# Designing a minibinder for a viral Rpb5-like protein

The target, from the RNA polymerase subunit H/Rpb5 C-terminal domain-containing protein of Virus NIOZ-UU159: MIYKQIKQNINKMEIDNVIQNIKEMLVERGENIDEFSEHEQDIDREEFYNDDKVIEFHTNNSTIIFALTKTLRVSIIDLLKKNKSNIDNFVNSYNGKYNIILIFNNDILTTPTIAQLNIIDKILQKKKGMLQFFQIKELQFNPMRHELVPPHRKLSSDEATEIMQTYLIKSKLQLPLILKNDVIAKWLGVKQGEIIEITRYENSSGKSYYYRCCI

The starting design, a 72-residue minibinder: SEREAREERMRELLEQILANIDWPDADKQDLLEMFEGSSEDDKRDIIVEMIEQYSGYESQLFIDIREEIEEM

A model of the two together, with the target as the first chain:
Amino acid sequence: MIYKQIKQNINKMEIDNVIQNIKEMLVERGENIDEFSEHEQDIDREEFYNDDKVIEFHTNNSTIIFALTKTLRVSIIDLLKKNKSNIDNFVNSYNGKYNIILIFNNDILTTPTIAQLNIIDKILQKKKGMLQFFQIKELQFNPMRHELVPPHRKLSSDEATEIMQTYLIKSKLQLPLILKNDVIAKWLGVKQGEIIEITRYENSSGKSYYYRCCI
Amino acid sequence: SEREAREERMRELLEQILANIDWPDADKQDLLEMFEGSSEDDKRDIIVEMIEQYSGYESQLFIDIREEIEEM
């Protein structure tokens, strides 16, 4: 009795944190979360830990799929692998968008599994989407709120071209680099070749802008 | 055909990569099945991603494979 109630409270806190931080992440990406917000309020948090089915949400731009058990994770990864040559089948089965965000428990993923997910991400990028996966532990806080992290923003293609012309940059690789696995780059959904603008507030000069190219 | 020849060569290159990494045989087979079911462009991307996954590329083999894929 008492152990079961403590576990349910921990599960509720864990899921509430993840949902809040995903909402903040999606808003920071410029997505509309109204549908997601209405839908998630109706779901008992214990249902996220149920083996029966994944729980999915949608924004105007993304499909978010919770697969928080080993059974569900294996199932969703197998489905992705089986549909790699016609990824439209996977996307349509979730009535979704080509930006796919998978939420997993904290079990360690094997190196081959990660490699195959990265391959599927490249396939989705050809459809102007992407695949990302997060473990619950990564979503317990919003890294953009850390006091030592200055504001970061992903540039549009037009903005990137303008910055390169303004600063006489011939190649994006002349910029300081940021890995796509960087916590902030991942949070913003930055793809290889995209540019991040960093705003720093300095005591003597006010604010200044720095740019990094994702690799 | 030229396409079939390129795809066969790409299969050979992927097999060389897999022979040089420490994955379970079942995972190597899964990747080969993904490769076989993929378009030529997706096959090229699989090889590039596998090379990038092992970003500490000190192996001349991986360097040579990257160069060959880029010329296709």

The binder's second and third helices lie against a largely helical site. There, target Pro112, Ala115, Ile119 and Ile120 offer nonpolar surface, while target Lys81, Lys84, Lys122 and Lys126 supply positive charge. Every structure and binding effect described here is a computational prediction, not a measurement.

Each mutant is made from, and compared with, the baseline, meaning the best design so far. Edited residues always belong to the binder.

## Helix 2 around Met34

Q: The first mutant has tyrosine in place of Glu33, which grazes target Lys84, and aspartate in place of Met34, which rests against target Lys81, Lys84, Ile119 and Ile120. Do these edits compromise binding?

A: Yes, predicted binding is severely compromised, and no reliable bound structure emerges. The nearby lysines might seem to invite an acid, but a short, charged side chain probably makes a poor cover for two isoleucines.

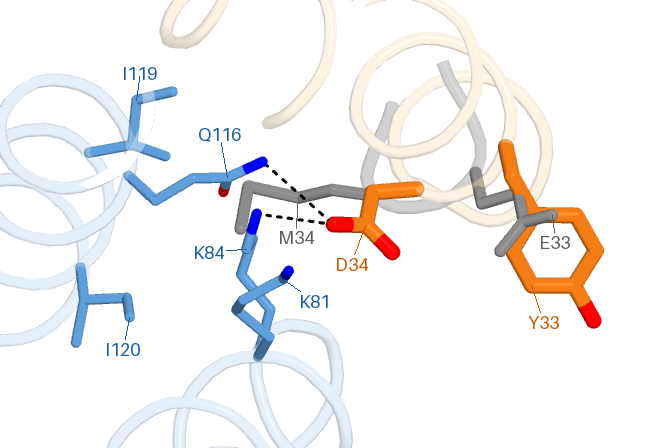
Aspartate in place of Met34 and tyrosine in place of Glu33, with old side chains gray, new ones orange, and target residues, including Lys84, Ile119 and Ile120, blue. Each close-up shows one of several predicted models, with close polar atoms joined by dashes; the text goes by what most predictions agree on, which may be fewer bonds.

Q: Judge the mutant with alanine in place of Leu31, which brushes target Gln116 and Ile119, and glutamine in place of Met34, which covers the lysines and isoleucines just described. Does binding drop?

A: Yes, it is predicted to drop sharply, leaving the binder's placement uncertain. Glutamine is about as long as methionine but polar, and alanine is tiny, so both edits plausibly remove hydrophobic contact.

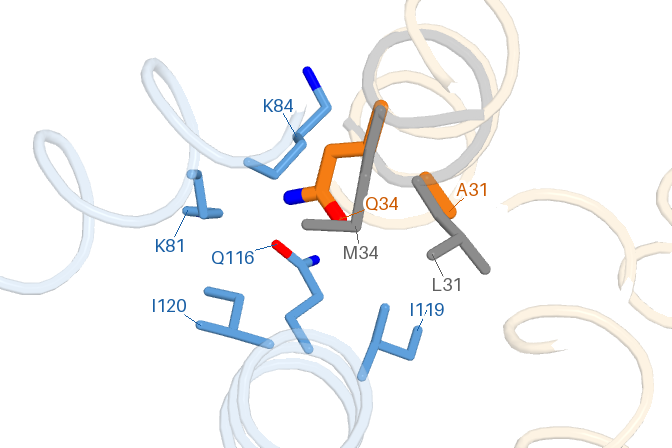
Glutamine in place of Met34 and alanine in place of Leu31, overlaid on the baseline pose near target Gln116, Ile119 and Ile120.

Q: Trp23 lies against target Pro112 and Ala115, and Asp27 against Pro112. Does the mutant with alanine in place of Trp23, threonine in place of Asp27 and tryptophan in place of Met34 enhance binding?

A: No, it greatly reduces computed binding and yields no dependable pose. Losing one large ring may uncover the proline, while adding another may crowd position 34.

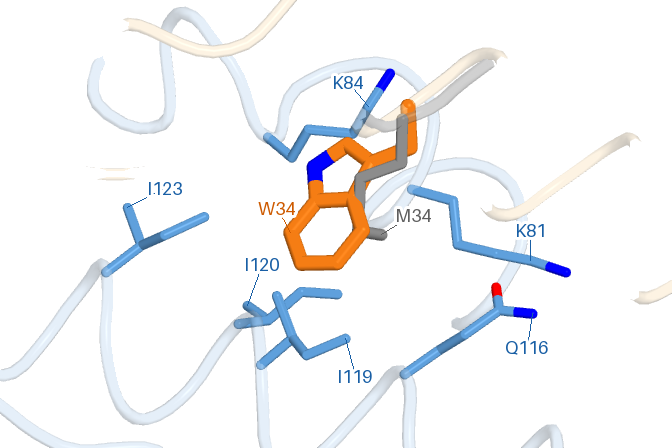
Tryptophan in place of Met34, overlaid on the baseline pose near target Lys81, Lys84, Ile119 and Ile120.

## Helix 3 and its neighbors

Q: Asp41 only skims target Lys126, and Tyr54 only skims target Thr111. Can you tell me if lysine in place of Asp41, with threonine in place of Tyr54, compromises binding?

A: Yes, modelled binding is badly compromised, with no trustworthy pose. Repulsion between lysines is possible, but such light contacts hardly explain so large a loss.

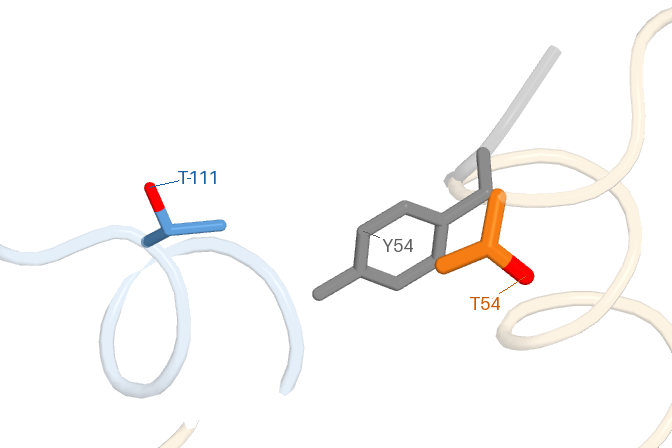
Threonine in place of Tyr54, overlaid on the baseline pose beside target Thr111.

Q: Judge glutamate in place of Asp27, leucine in place of Phe35 and histidine in place of Tyr54. Asp27 meets target Pro112, Phe35 has no steady target partner, and Tyr54 grazes target Thr111. Does binding drop?

A: Yes, predicted binding drops, and the pose is uncertain. Phe35 may support the binder's own fold, though the three effects cannot be separated.

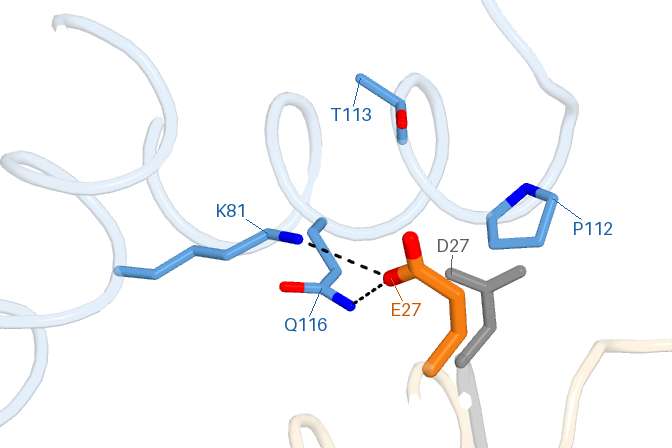
Glutamate in place of Asp27, near target Lys81, Pro112 and Gln116.

Q: Leu31 brushes target Gln116 and Ile119, and Asp42 forms a salt bridge with target Lys126. Glu49 lies along target Asn118, Ile119 and Lys122, hydrogen bonding to the asparagine and pairing with the lysine. Do phenylalanine in place of Leu31, glutamate in place of Asp42 and glutamine in place of Glu49 enhance binding?

A: No, they steeply reduce expected binding, and no convincing complex forms. Neutral glutamine cannot keep a salt bridge, and the rigid phenylalanine may fit poorly.

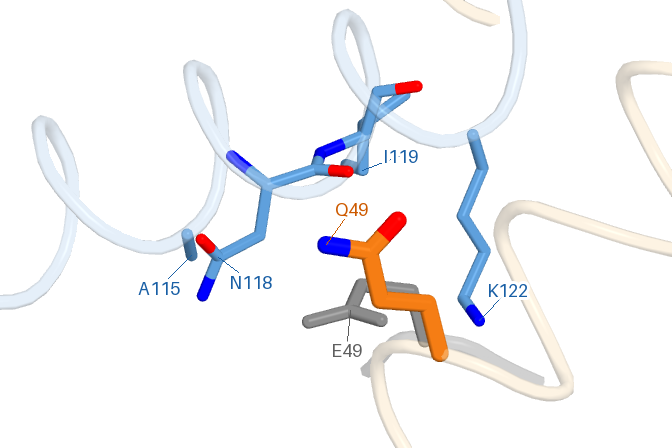
Glutamine in place of Glu49, overlaid on the baseline pose near target Asn118, Ile119 and Lys122.

Q: Take glycine in place of Trp23, which covers target Pro112 and Ala115, and phenylalanine in place of Ile46, which sits on target Ile119. Does this pair compromise binding?

A: Yes, binding is compromised in the prediction, and the binder finds no clear position. Glycine may loosen the loop around position 23, and phenylalanine may be too bulky at 46.

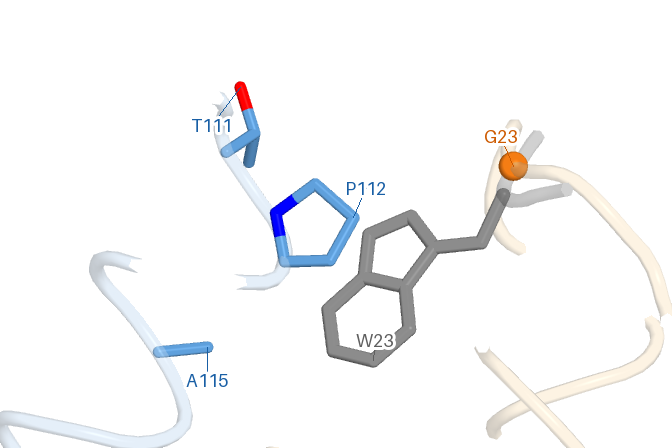
Glycine in place of Trp23, overlaid on the baseline pose near target Thr111, Pro112 and Ala115.

Q: Judge aspartate in place of Ser38, a loop residue grazing target Lys84, with leucine in place of Ile46, the partner of target Ile119. Does binding drop?

A: Yes, computed binding drops a long way, without a reliable pose. Leucine differs from isoleucine only in branching, so exact shape may matter, or the aspartate may disturb the loop.

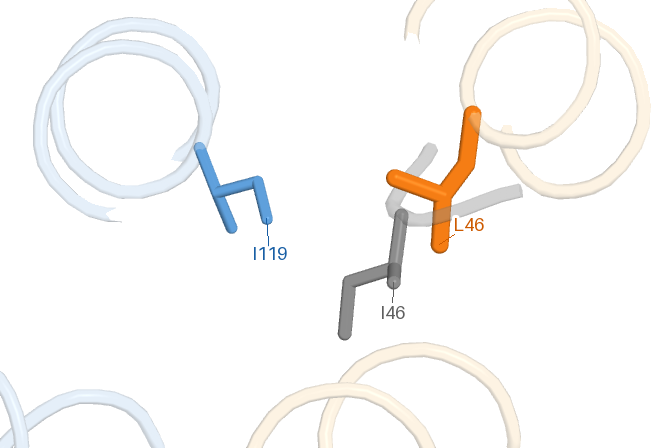
Leucine in place of Ile46, beside target Ile119.

Q: This mutant has methionine in place of Asp41, which skims target Lys126, and tyrosine in place of Glu49, which engages target Asn118, Ile119 and Lys122. Does it enhance binding?

A: No, predicted binding is much reduced and the arrangement is unresolved. Removing two acids probably weakens attraction to this lysine-rich surface.

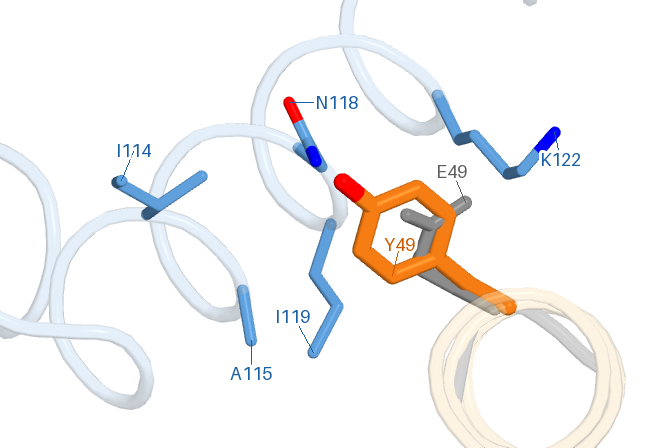
Tyrosine in place of Glu49, overlaid on the baseline pose near target Asn118, Ile119 and Lys122.

Q: Asp45 and Glu49 form salt bridges with target Lys126 and Lys122, respectively. Can you tell me if glutamate in place of Asp45, with arginine in place of Glu49, compromises binding?

A: Yes, modelled binding is heavily compromised, again with no credible pose. Arginine would face a like charge in target Lys122. Glutamine, tyrosine and arginine at 49 all accompany large losses, suggesting that the acid matters, although none is tested alone.

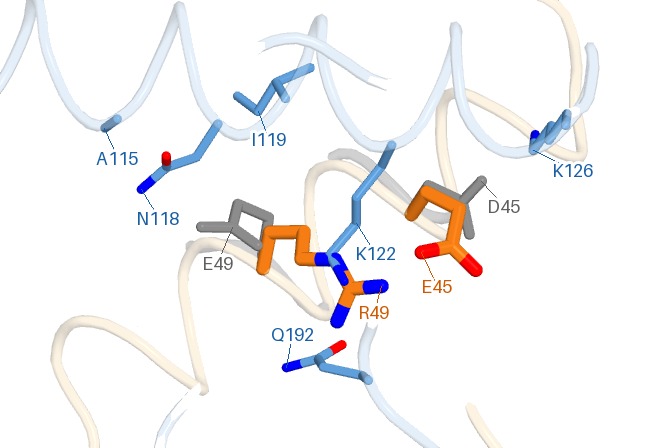
Arginine in place of Glu49 and glutamate in place of Asp45, overlaid on the baseline pose near target Lys122 and Lys126.

## The face shared by helices 2 and 3

Q: The baseline is still the starting design. Leu31 brushes target Gln116 and Ile119, Asp42 pairs with target Lys126, and Gln53 touches target Ala115 while hydrogen bonding to Asn118. Judge methionine in place of Leu31, asparagine in place of Asp42 and methionine in place of Gln53: does binding drop?

A: No, predicted binding climbs greatly, and this mutant becomes the baseline. Met31 settles against target Ile119. Asn42 contacts target Ile123 and holds Lys126 through a hydrogen bond. Met53 gives up a polar contact but spreads across target Thr111, Ile114 and Ala115.

The likely benefit is broader hydrophobic packing. Flexible methionine may fit at 31 where alanine is too short and phenylalanine too rigid, but no single edit can take the credit.

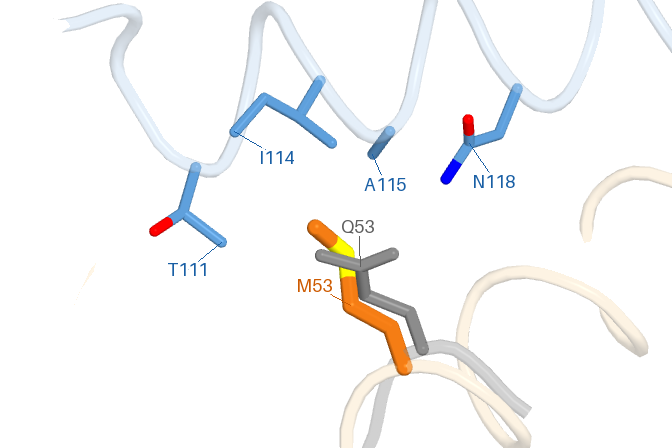
Methionine in place of Gln53, near target Thr111, Ile114, Ala115 and Asn118.

Q: Trp23 now covers target Thr111, Pro112 and Ala115; Met34 meets target Lys84, Gln116, Ile119 and Ile120; and Asp41 still skims target Lys126. Do valine in place of Trp23, glutamate in place of Met34 and methionine in place of Asp41 enhance binding?

A: No, they sharply reduce computed binding, and the pose becomes unreliable. Shrinking one hydrophobic side chain and putting a charge where another sat probably undermines two parts of the interface.

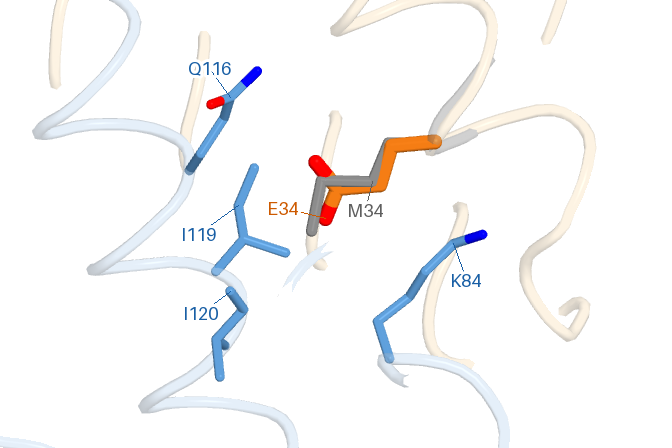
Glutamate in place of Met34, overlaid on the baseline pose near target Lys84, Gln116, Ile119 and Ile120.

Q: Consider threonine in place of Trp23, valine in place of Ile46 and leucine in place of Met53. On the target, the old residues cover the Pro112 patch, Ile119, and Thr111, Ile114 and Ala115, respectively. Is binding compromised?

A: Yes, it is predicted to suffer greatly. The binder shifts, Thr23 scarcely reaches target Pro112, and Leu53 keeps target Ile114 and Ala115 but not Thr111. Val46 still meets target Ile119, whereas the unedited Met31 loses it. Shorter side chains apparently fail to hold the binder in position.

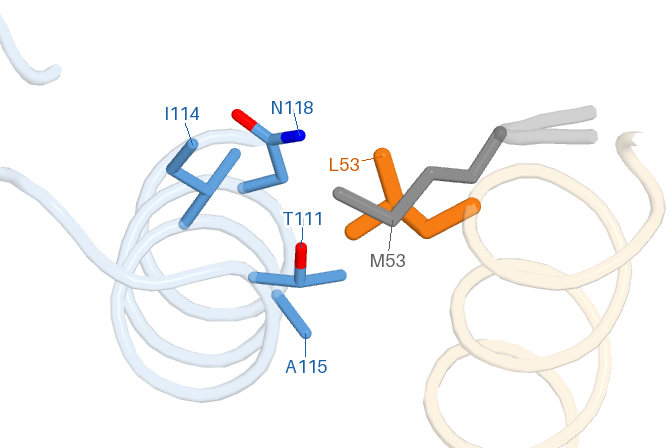
Leucine in place of Met53, near target Thr111, Ile114 and Ala115.

Q: Judge histidine in place of Asp27, which rests on target Pro112, and leucine in place of Met34, which spans target Lys84, Gln116, Ile119 and Ile120. Does binding drop?

A: Yes, expected binding drops steeply, with no well-defined complex. Leucine is nonpolar too, so position 34 may need methionine's unbranched reach, though losing Asp27 could equally be responsible.

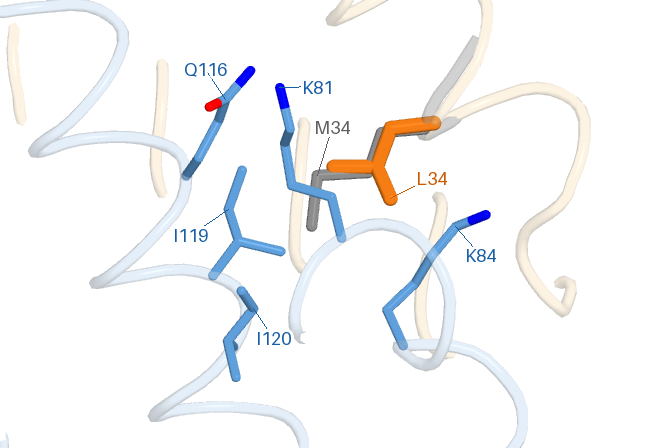
Leucine in place of Met34, overlaid on the baseline pose near target Lys84, Gln116, Ile119 and Ile120.

## The rim of the interface and beyond

Q: Ala26 has no steady target contact, while Asp45 pairs with target Lys126. Does glutamate in place of Ala26, with isoleucine in place of Asp45, enhance binding?

A: Yes, it enhances predicted binding, and both edits join the baseline. Glu26 lies against target Arg73 and forms a salt bridge with it. Ile45 nestles against target Lys122, Ile123 and Lys126. Elsewhere, binder Gly37 gains a backbone-to-backbone hydrogen bond with target Ile87, while Asn42 loses its hydrogen bond to target Lys126 and Glu49 lets go of target Asn118.

Lysine's long hydrocarbon stem can pack against a nonpolar partner, which may explain why the acid at 45 is dispensable. The gain could come from either edit or both.

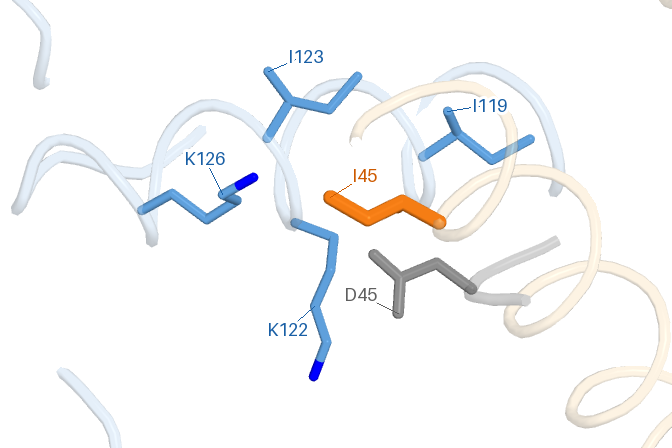
Isoleucine in place of Asp45, near target Lys122, Ile123 and Lys126.

Q: Neither Glu2 in helix 1 nor Val48 in helix 3 steadily touches the target. Can you tell me if alanine in place of Glu2, with glutamate in place of Val48, compromises binding?

A: No, modelled binding is intact and about the same, so the baseline stays. Binder Trp23 picks up target Thr111, and Glu49 regains target Asn118 while losing its packing against Lys122. Neither new residue engages the target, which probably explains the tolerance.

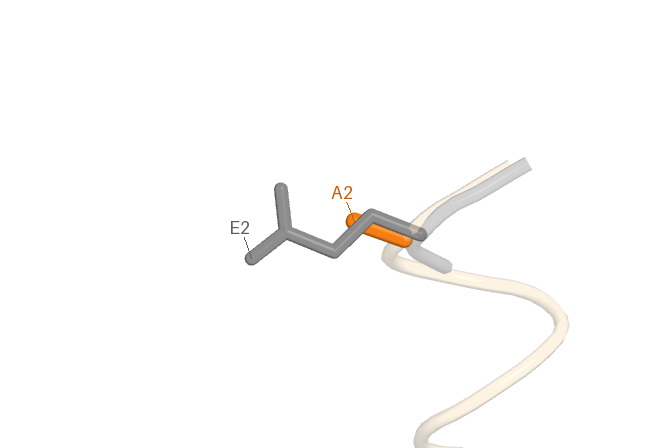
Alanine in place of Glu2, with no target residue near enough to draw.

Q: Judge leucine in place of Met10 and glutamine in place of Arg11, two helix 1 positions without steady target contacts. Does binding drop?

A: Yes, computed binding drops, and the edits are discarded. Neither new residue engages the target, yet target Arg73 loses its salt bridges to binder Asp27 and Asp30 and its packing with Glu26. Binder Asp30, Met34 and Gly37 gain contacts with target Lys81, Lys84 and Ser85, respectively. An indirect effect through the binder's fold is possible, but the contacts do not reveal the cause.

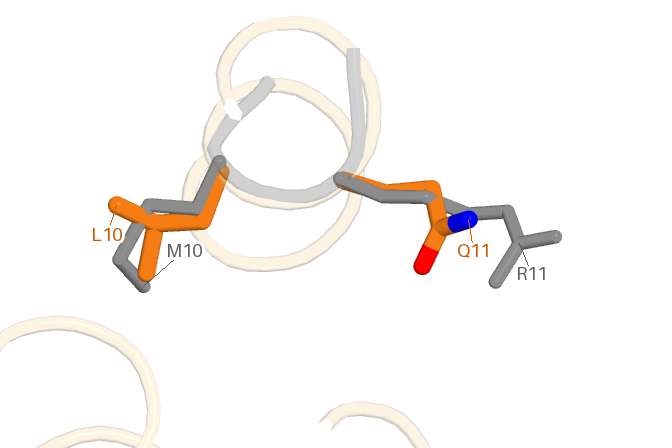
Leucine in place of Met10 and glutamine in place of Arg11, with the old binder overlaid on the new pose and no target residue near enough to draw.

## The whole interface

The best design carries Glu26, Met31, Asn42, Ile45 and Met53, and is predicted to bind far better than the start, with a confidently modelled interface.

Its sequence: SEREAREERMRELLEQILANIDWPDEDKQDMLEMFEGSSEDNKRIIIVEMIEMYSGYESQLFIDIREEIEEM

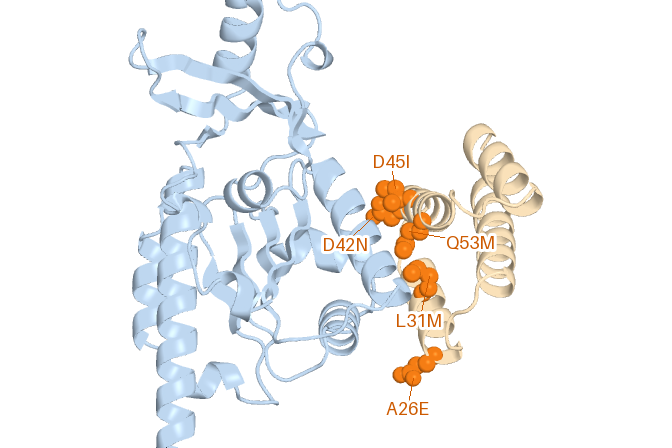
The final complex, with the target pale blue, the binder pale orange, and side chains that differ from the start as orange spheres.

The predictions favor broad nonpolar coverage of the target helix running from Thr111 to Lys126. Binder Met31, Met34 and Ile46 converge on target Ile119. Toward one end, binder Trp23 covers target Pro112 and Ala115, Met53 covers Ile114 and Ala115, and Tyr54 meets Thr111. Toward the other, binder Ile45 lies against target Ile123 and two lysines.

Around this core, they favor well-placed polar groups: acids at binder positions 26, 27 and 30 facing target Arg73, and glutamate at 49 facing target Lys122. Binder Ser39 and Asn42 hydrogen bond to target Asp88, and the Gly37 backbone to target Ile87.

They disfavor shrinking Trp23, replacing Met34 or Ile46 even with similar residues, and removing the charge of Glu49. Positions away from the interface are not automatically safe either. Because every mutant combines edits, these preferences are inferences from recurring patterns rather than isolated effects.